Changes to a minibinder against a bacterial amidohydrolase-related domain-containing protein

Target sequence: MKIDCSNTLPEFIIEGFSNPGPENEGYLKVFGPRWAEMVGWTKQEFFDKVEHNKIDKVVNEIMIEMEKQFSMENFIKQLDEAGIAYHAIHNMDYGRNGDEEPADHDYVASILAKYPDKFFGFAGFNPHKGVKSLKVVRKALTEQGYKAVVLPPYEHGVPANDRRYYPLYALCEELDIPIWIHTSINYFKDTSLYIDHPSNLEQPLTDFKNLKIIAGHGGWPWVNDMVGMLLKYENLYVDTSAFRPKYVAEKNTGWDMYMYYADNMLQNKILFATDWLTMGLPISEVIKEVEAWPLRDSVRSKYYWENANKLFKLNLE

Starting binder sequence: MTDEEFEEFIEIFKKKYGTSALDRLYELIIKVAVEARRKGKGDKISFKELIEKAIEKFEKEEKK

The predicted pose of the binder on its target:
């Protein structure tokens, strides 16, 4: 059994990259070739099309084809076949202006209610929306069945140690709700690479000792710094979502110290998480690559589901 | 603090000071949260105390 701690609904990925803003062009370049393969193109066909067309239009073509192929019934079947007991729905609240369309917490709540044994929700907070966002998140957590909060500092232009997040940190600490924070390379235009650096987590971790923080995406390309943080701070957790498990396990890819400690010192802090659709790799292939990780059976069980089950209070077995 | 209590505090605040005052209230919530952590007040200030103190600070500003 497995709990996928970093993911969302396929329709959110498809919709988000159908008409992306120019700030997301870096993401199209990184993931576009893999998305092309998912709809039956070759990578070469993708590159050929981009030579003659704008990349956002090429990706839009791919997303239209993905939408035609998507069905919730088939998706749930894939989750069952993969042994995914719970699939995360990260309901991120985007934007820097404070007037962008908010994340639809009521819609996701209806999905959580319809499929209570397949999904668990992460509420989206946006510091630029202030009290309004704080109210929405509190309701999501206390009334709508959400189990966590998700923050994308690069989307907000606000690093995790910025005090504009502190009201949320206080709320989540009191409610004993973990926060997933994007903590890795971002490909966002006109945004600092270092806005998502692992060191930005230190002040929140020390100021809110009972707040559980998940460093999303493993801190790459600063994995050594992330491992240092994980060894030092009891309330820090990590996943490696959006990075191919094959390369996480491969030596000299920048993940050596993560893999070195995963089976011992970090065994209670590592969380299975895929972002399989964003990454452009089918769920079965992601799991196949994870099965090759050099983990003892007891640690593999913790990684796959036991750590997440405890952290999110999912009450499995 | 219950969701009903939080909603009530915010609705009363909006009615008294207008929706535009919510941005200033959020700034004051931030200030109280930061101040509580710097003073080392045991484990933490409650979320209810945080909101109440922020509203008190806002009301003090309005009297001037």
């Amino acid at each position: 059994m497995k709990i996928d701690c970093s993911n969302t609904l396929p329709e959110f990925i498809i919709e988000g990259f159908s008409n992306p803003g120019p700030e997301n062009e870096g993401y199209l370049k990184v993931f576009g070739p893999r998305w092309a393969e998912m709809v039956g193109w070759t990578k070469q066909e993708f590159f050929d099309k981009v030579e003659h067309n704008k990349i956002d239009k090429v990706v839009n073509e791919i997303m239209i084809e993905m939408e035609k192929q998507f069905s919730m019934e088939n998706f749930i079947k894939q989750l069952d076949e993969a042994g995914i007991a719970y699939h995360a729905i990260h309901n991120m609240d985007y934007g820097r202006n404070g007037d962008e369309e908010p994340a639809d917490h009521d819609y996701v709540a209806s999905i959580l209610a319809k499929y209570p044994d397949k999904f668990f929700g992460f509420a989206g907070f946006n510091p630029h929306k202030g009290v309004k966002s704080l109210k929405v998140v509190r309701k999501a957590l206390t009334e709508q069945g959400y189990k966590a909060v998700v923050l994308p500092p690069y989307e907000h232009g606000v690093p995790a140690n910025d005090r504009r997040y502190y009201p949320l940190y206080a709320l989540c600490e009191e409610l004993d709700i973990p926060i997933w924070i994007h903590t890795s390379i971002n490909y966002f235009k006109d945004t600092s690479l270092y806005i998502d650096h692992p060191s930005n987590l230190e002040q929140p971790l020390t100021d809110f000792k009972n707040l559980k923080i998940i460093a999303g995406h493993g801190g790459w390309p600063w994995v050594n710094d992330m491992v240092g943080m994980l060894l030092k701070y009891e309330n820090l957790y990590v996943d490696t979502s959006a990075f191919r498990p094959k390369y996480v396990a491969e030596k000299n890819t920048g993940w050596d110290m993560y893999m070195y400690y995963a089976d011992n010192m970090l065994q209670n802090k590592i969380l299975f998480a895929t972002d399989w659709l964003t990454m452009g790799l089918p769920i079965s292939e992601v799991i196949k690559e994870v099965e090759a990780w050099p983990l003892r059976d007891s640690v593999r069980s913790k990684y796959y589901w036991e750590n997440a089950n405890k952290l999110f209070k999912l009450n499995l077995e | 603090m219950t969701d009903e209590e939080f909603e009530e505090f915010i609705e009363i605040f909006k009615k008294k000071y207008g929706t535009s005052a919510l941005d200033r209230l959020y700034e004051l919530i931030i200030k109280v949260a930061v101040e509580a952590r710097r003073k080392g007040k045991g484990d933490k200030i409650s979320f209810k105390e945080l909101i109440e103190k922020a509203i008190e600070k806002f009301e003090k500003e309005e009297k001037k």

The site is mostly helical. The target's Val131, Leu134, Tyr166, Pro167, Ala170, Leu171 and Phe208 offer nonpolar surface, among charged residues such as Lys135, Arg138, Glu143, Glu173 and Asp207. The binder has three helices: the first lies against Lys135 and Arg138, the second runs from Val131 to Phe208, and the third sets Phe47 on Leu134 and Leu171. The binder is 64 residues long, so every higher residue number belongs to the target. All structures and binding outcomes here are computed predictions, and none comes from an experiment.

The starting binder is the first incumbent, the best design so far. With asparagine in place of Asp3 and glutamine in place of Asp43, predicted affinity increases. Asp3, in the first helix, forms a salt bridge with Arg138 but sits near the like-charged Glu143. Asparagine gives up the bridge and hydrogen bonds to Glu143, which plausibly relieves a repulsion. Loop position 43 has no lasting contact either way, though its share cannot be separated. Elsewhere, the binder's Arg38 picks up Tyr166 and Asp207. Both changes enter the incumbent.

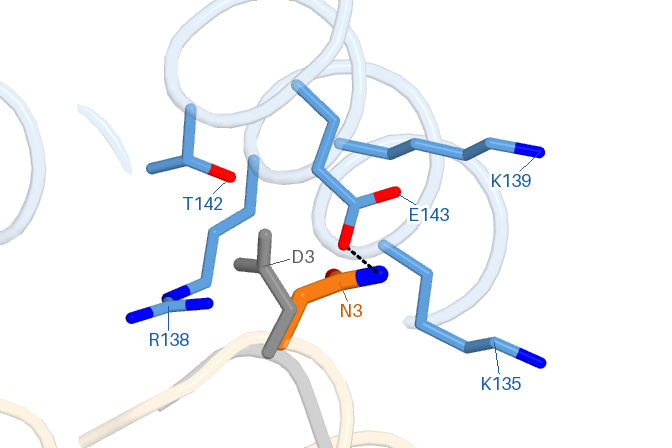
Asparagine in place of Asp3 near the target's Arg138, Lys139, Thr142 and Glu143, with the old side chain gray, the new one orange and target residues blue. In every panel, a dashed line is a polar contact in that particular model; the description keeps to bonds found in a majority of the models.

Tyrosine in place of Met1, leucine in place of Ala33 and methionine in place of Val34 give a predicted loss. Tyr1 keeps the backbone hydrogen bond to Arg138 but no longer rests against it. In the second helix, Leu33 adds Ala170 to its Tyr166 contact, and Met34 stays on Arg163 and Tyr166. However, Phe6 leaves Leu134 and Arg37 loses its packing with Asp207, so the added bulk may shift how the binder sits. The incumbent stands.

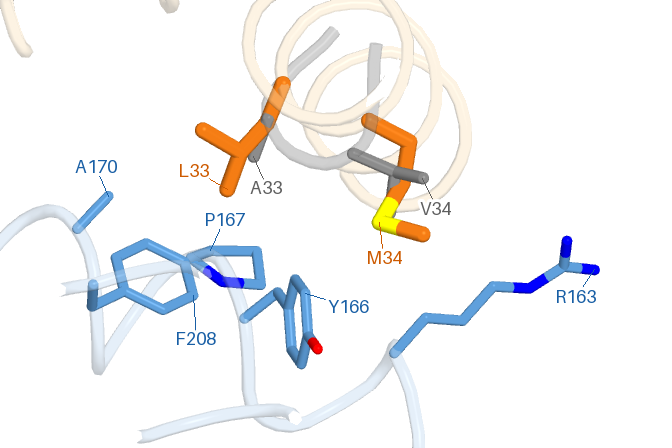
Leucine in place of Ala33 and methionine in place of Val34, with the target's Arg163, Tyr166 and Ala170.

A design with threonine in place of Val34, asparagine in place of Arg37 and histidine in place of Ser46 leaves predicted affinity about level. Thr34 loses Tyr166, and Asn37 stays against Asp207 and Phe208 without arginine's salt bridge to Glu173. In the loop, His46 hydrogen bonds to Glu174, which serine only grazes. These effects may cancel, and the changes are not kept.

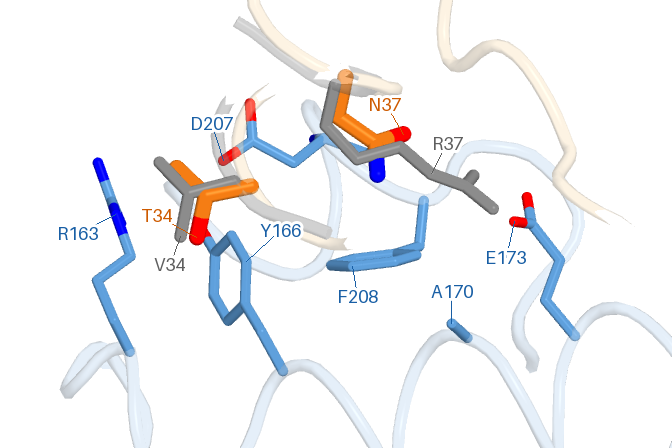
Asparagine in place of Arg37 and threonine in place of Val34, beside the target's Arg163, Tyr166, Glu173 and Phe208.

Phenylalanine in place of Met1 and lysine in place of Glu11 make no clear difference to predicted affinity. Phe1 meets Arg138 just as methionine does, with a backbone hydrogen bond that needs no particular side chain. Glu11 hardly reaches Lys135 in the incumbent, so little seems lost when Lys11 finds no partner. Neither change is carried forward.

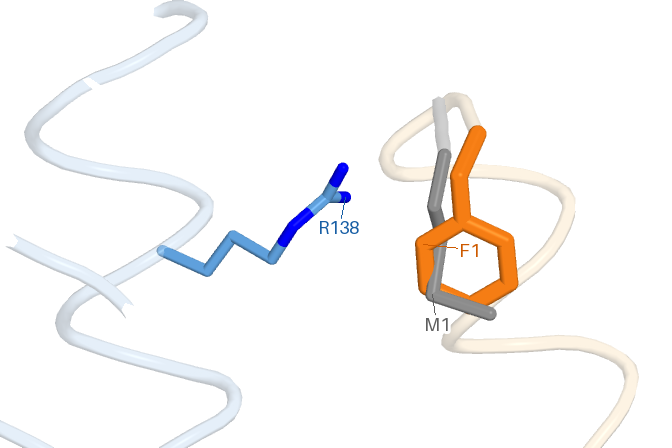
Phenylalanine in place of Met1, next to the target's Arg138.

With asparagine in place of Glu7 and isoleucine in place of Val34, predicted affinity decreases. Asn7, in the first helix, still touches Lys135, but a neutral amide cannot keep glutamate's salt bridge. Ile34 has the same partners as valine, while its neighbor Ala33 comes off Tyr166. The missing charge, the extra bulk or both could be responsible. The design is set aside.

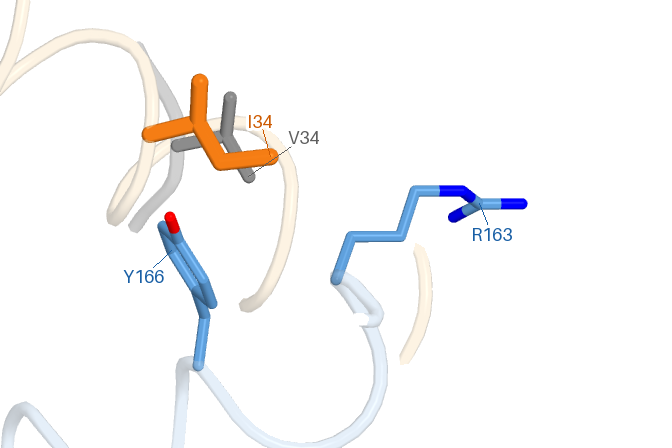
Isoleucine in place of Val34, with the target's Arg163 and Tyr166.

Asparagine in place of Leu25 and histidine in place of Lys44 bring a large predicted loss. In the incumbent, Leu25 of the second helix just brushes Val131, and Lys44 of the loop lies against Glu173. The new design cannot be placed reliably on the target, and those modest contacts do not explain why. One possibility is that Leu25 supports the binder's own fold, a job that polar asparagine does poorly. Both changes are dropped.

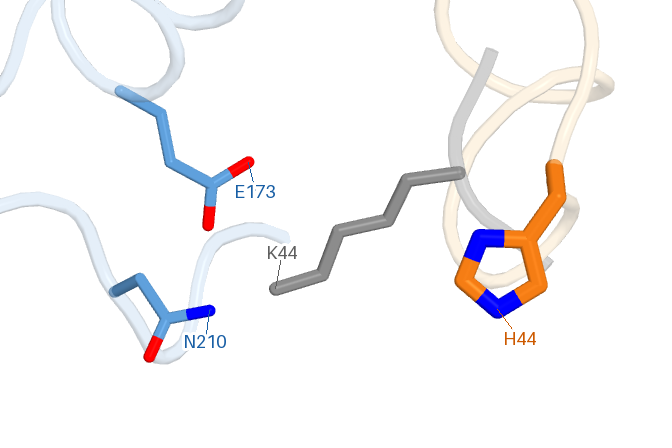
Histidine in place of Lys44, overlaid on the incumbent's pose near the target's Glu173 and Asn210.

Given tyrosine in place of Phe6, threonine in place of Glu7 and threonine in place of Arg37, predicted affinity decreases sharply. No dependable binding arrangement emerges, so only the old contacts can be read. Phe6 nestles among Leu134, Lys135 and Arg138, where a hydroxyl may be hard to accommodate. The threonines remove the charges that pair with Lys135 and Glu173, and threonine generally suits helices less well. The incumbent remains.

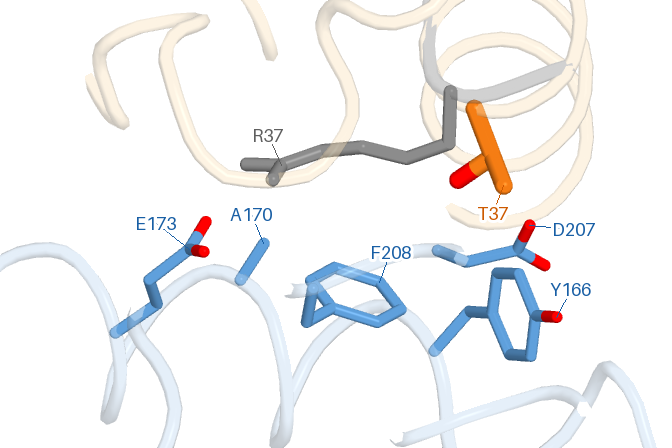
Threonine in place of Arg37, overlaid on the incumbent's pose by the target's Glu173, Asp207 and Phe208.

Phenylalanine in place of Tyr26, phenylalanine in place of Ile29 and leucine in place of Val34 produce a large predicted loss, with the binder's placement uncertain. In the incumbent's second helix, Tyr26 covers Gly130, Val131 and Pro167 and hydrogen bonds to the backbone of Arg164, Ile29 sits on Pro167, and Val34 meets Arg163 and Tyr166. Phe26 lacks the hydroxyl for that bond, and the two larger side chains may crowd a close fit. None is retained.

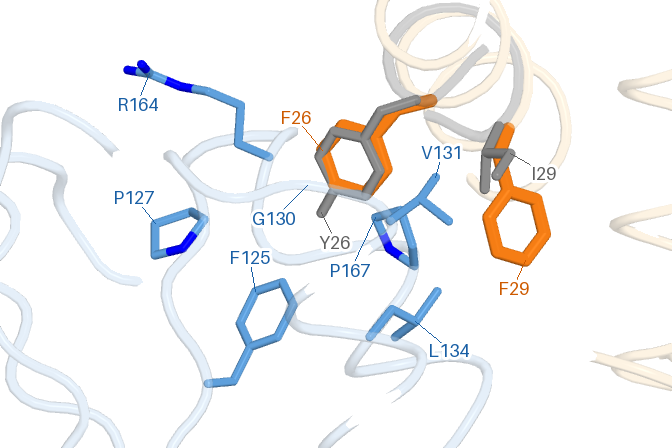
Phenylalanine in place of both Tyr26 and Ile29, with the target's Gly130, Val131, Arg164 and Pro167.

For glycine in place of Ala33 and tyrosine in place of Arg37, the result is a steep predicted loss. Without alanine's methyl group, position 33 almost loses Tyr166, and glycine may also loosen the helix. Tyr37 trades the Glu173 salt bridge for contact with Ala170, while staying on Asp207 and Phe208. The two effects cannot be separated, and the incumbent holds.

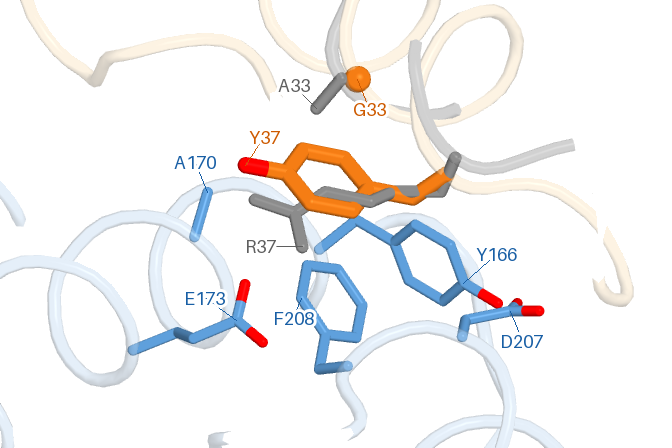
Tyrosine in place of Arg37 and glycine in place of Ala33, near the target's Tyr166, Ala170, Glu173 and Phe208.

Isoleucine in place of Met1, asparagine in place of Lys44 and methionine in place of Leu50 leave predicted affinity essentially unchanged. Ile1 preserves the backbone bond to Arg138, and Asn44 only skims Glu173 and Asn210. In the third helix, Met50 reaches Pro167, whereas leucine just grazes Ala170. That may offset the packing lost at positions 1, 6 and 44. The design is not adopted.

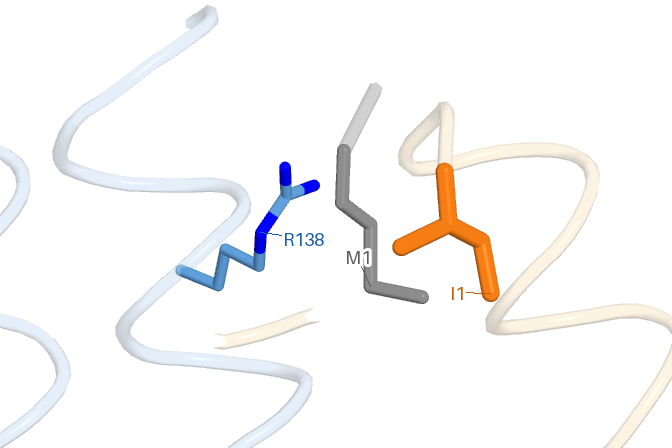
Isoleucine in place of Met1, beside the target's Arg138.

With methionine in place of Glu7 and arginine in place of Glu11, predicted affinity decreases greatly, and the modelled complex is too uncertain to inspect. Both glutamates lie by Lys135 in the incumbent, with Glu7 forming the salt bridge. Removing both acids and adding a positive charge probably sets this face of the helix against the lysine's own charge. The changes are discarded.

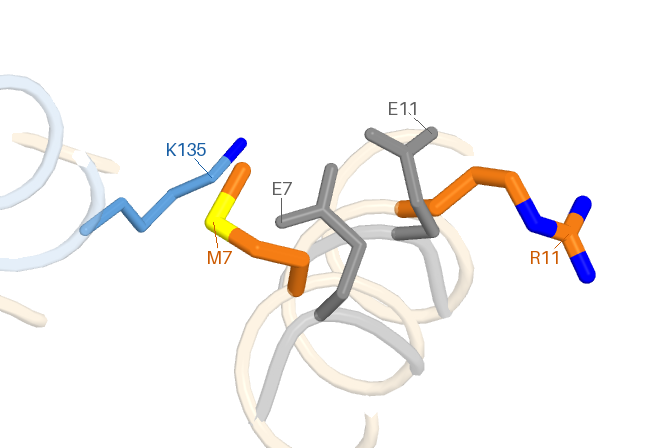
Methionine in place of Glu7 and arginine in place of Glu11, overlaid on the incumbent's pose at the target's Lys135.

Glutamate in place of Thr19 and phenylalanine in place of Arg37 yield a predicted gain. Thr19, early in the second helix, has no regular partner, while the longer, charged glutamate forms a salt bridge with Lys132. Phe37 gives up the Glu173 bridge and lays its ring on nonpolar Ala170 and Phe208. Either change could supply the gain. A ring being tolerated here suggests that the earlier Tyr37 design suffers from its glycine or from the tyrosine hydroxyl. This design becomes the incumbent.

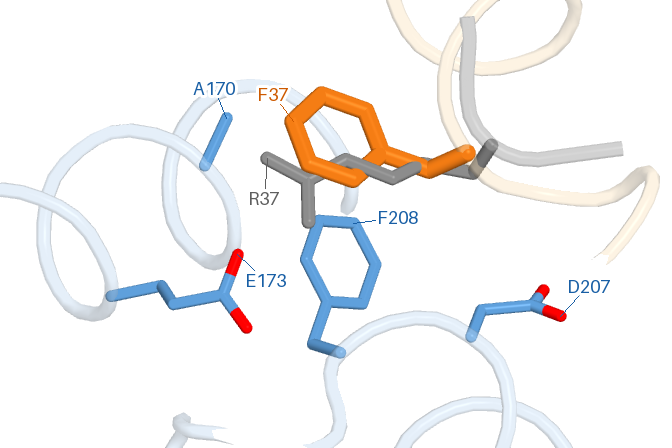
Phenylalanine in place of Arg37, with the target's Ala170, Glu173, Asp207 and Phe208.

With aspartate in place of Glu7, valine in place of Ala33 and glutamine in place of Glu62, predicted affinity increases. In the current incumbent Glu7 merely leans on Lys135, and Asp7 restores the salt bridge. Val33 keeps Tyr166 and adds Ala170 and Phe208, apparently filling nonpolar space that alanine leaves open. Position 62 stays off the interface, while the unchanged Gln43 now hydrogen bonds to Glu173. The credit cannot be divided, and all three changes join the incumbent.

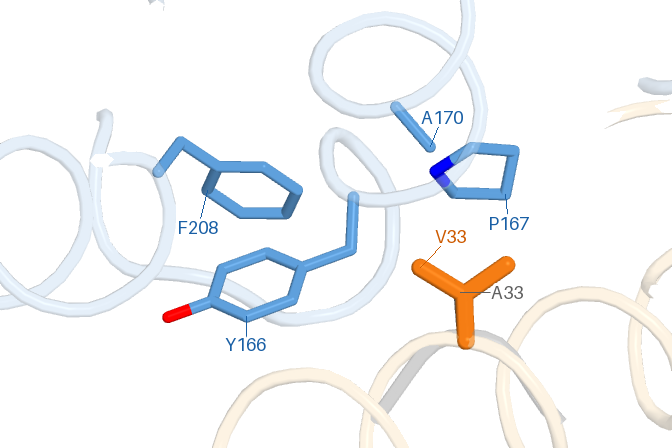
Valine in place of Ala33, among the target's Tyr166, Pro167, Ala170 and Phe208.

Alanine in place of Ile30 and aspartate in place of Glu35 hold predicted affinity roughly steady. Ala30 keeps Arg163 and Pro167 but loses Arg164. Tyr26 now lies against Arg164 and Phe125, which may compensate for the smaller neighbor. Neither acid at position 35 engages the target consistently. The incumbent is unchanged.

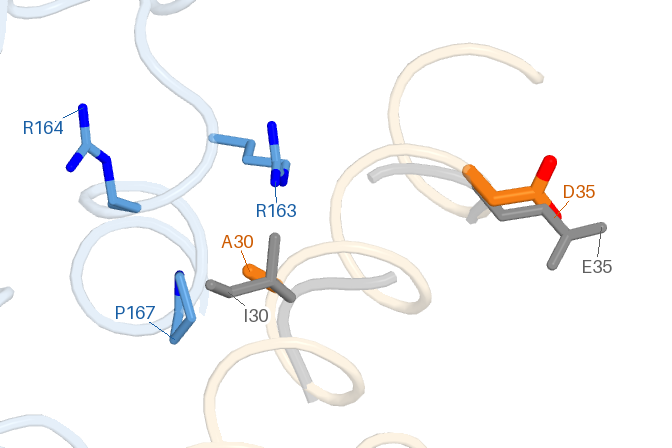
Alanine in place of Ile30 and aspartate in place of Glu35, with the target's Arg163, Arg164 and Pro167.

Isoleucine in place of Leu22, isoleucine in place of Val34 and glutamate in place of Gln43 result in a predicted loss. Gln43 hydrogen bonds to Glu173 and the backbone of Asp207 and touches Lys209. Glutamate keeps none of this, perhaps because the two target acids repel it. Ile22 sits more firmly on Val131 than leucine does, but Ile34 loses Arg163 and the bridge from Glu19 to Lys132 disappears, so several causes are possible. The incumbent stays.

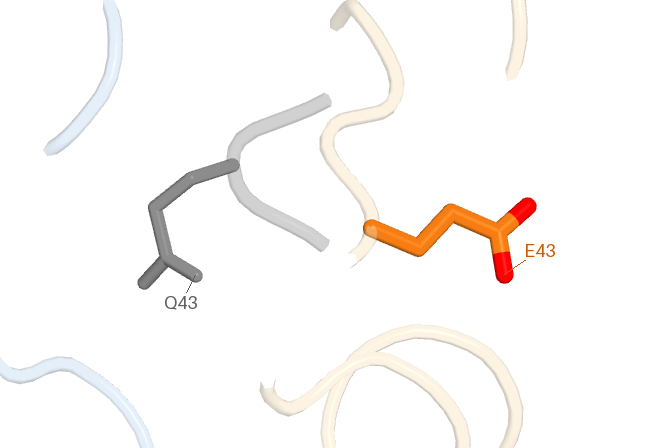
Glutamate in place of Gln43, with the old binder overlaid on the new pose and no target residue near enough to draw.

Arginine in place of Phe37 and glycine in place of Ala54 leave predicted affinity much the same. Arg37 gives up Ala170, keeps Phe208, regains the Glu173 salt bridge and bonds to the backbone of Asp207, while Gln43 loses its bond to Glu173. Position 54, in the third helix, has no stable contact before or after. Arginine and phenylalanine thus look comparable here, which hints that Glu19 matters in the earlier gain. Neither change is kept.

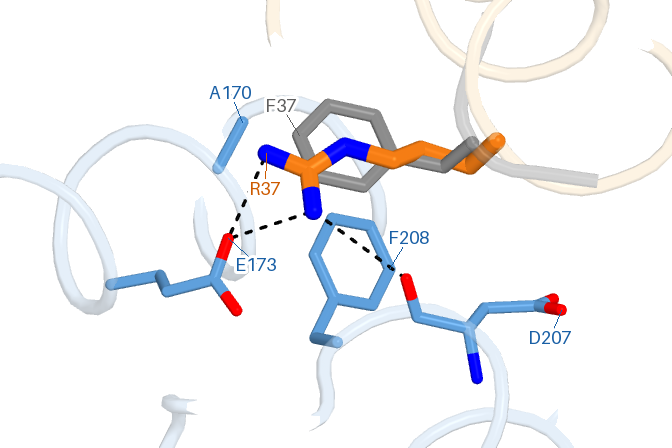
Arginine in place of Phe37, near the target's Ala170, Glu173, Asp207 and Phe208.

The best design overall carries Asn3, Asp7, Glu19, Val33, Phe37, Gln43 and Gln62. It shows a large predicted gain over the start, and its interface is modelled with confidence.

Final binder sequence: MTNEEFDEFIEIFKKKYGESALDRLYELIIKVVVEAFRKGKGQKISFKELIEKAIEKFEKEQKK

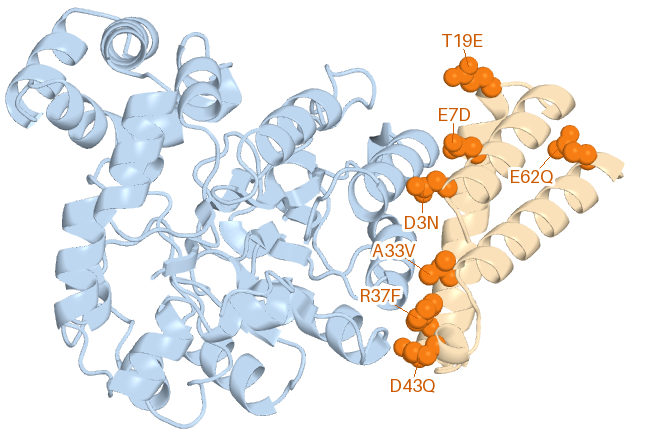
The whole final complex, with the target pale blue, the binder pale orange and the side chains that differ from the start as orange spheres.

Because the changes come in groups, the preferences at single positions are inferences. The predictions favor a nonpolar center: the binder's Phe6 and Phe47 on Leu134, Ile10 and Tyr26 on Val131, and Tyr26 and Ile29 on Pro167, with the tyrosine also bonding to the backbone of Arg164. Over Tyr166, they favor compact valines at positions 33 and 34. Position 37 accepts phenylalanine or arginine against Phe208, and positions 1 and 30 tolerate the nonpolar alternatives tried. Around this center, they favor acids at 7 and 19 for the target's Lys135 and Lys132, and neutral amides at 3 and 43 beside its Glu143 and Glu173.

The predictions disfavor designs that remove the acid at 7, put acids next to the target's acids, use glycine or leucine at 33, or place anything larger than valine at 34. They also counsel caution with the binder's Phe6, Leu25, Tyr26 and Ile29, each altered only in a design with a large predicted loss.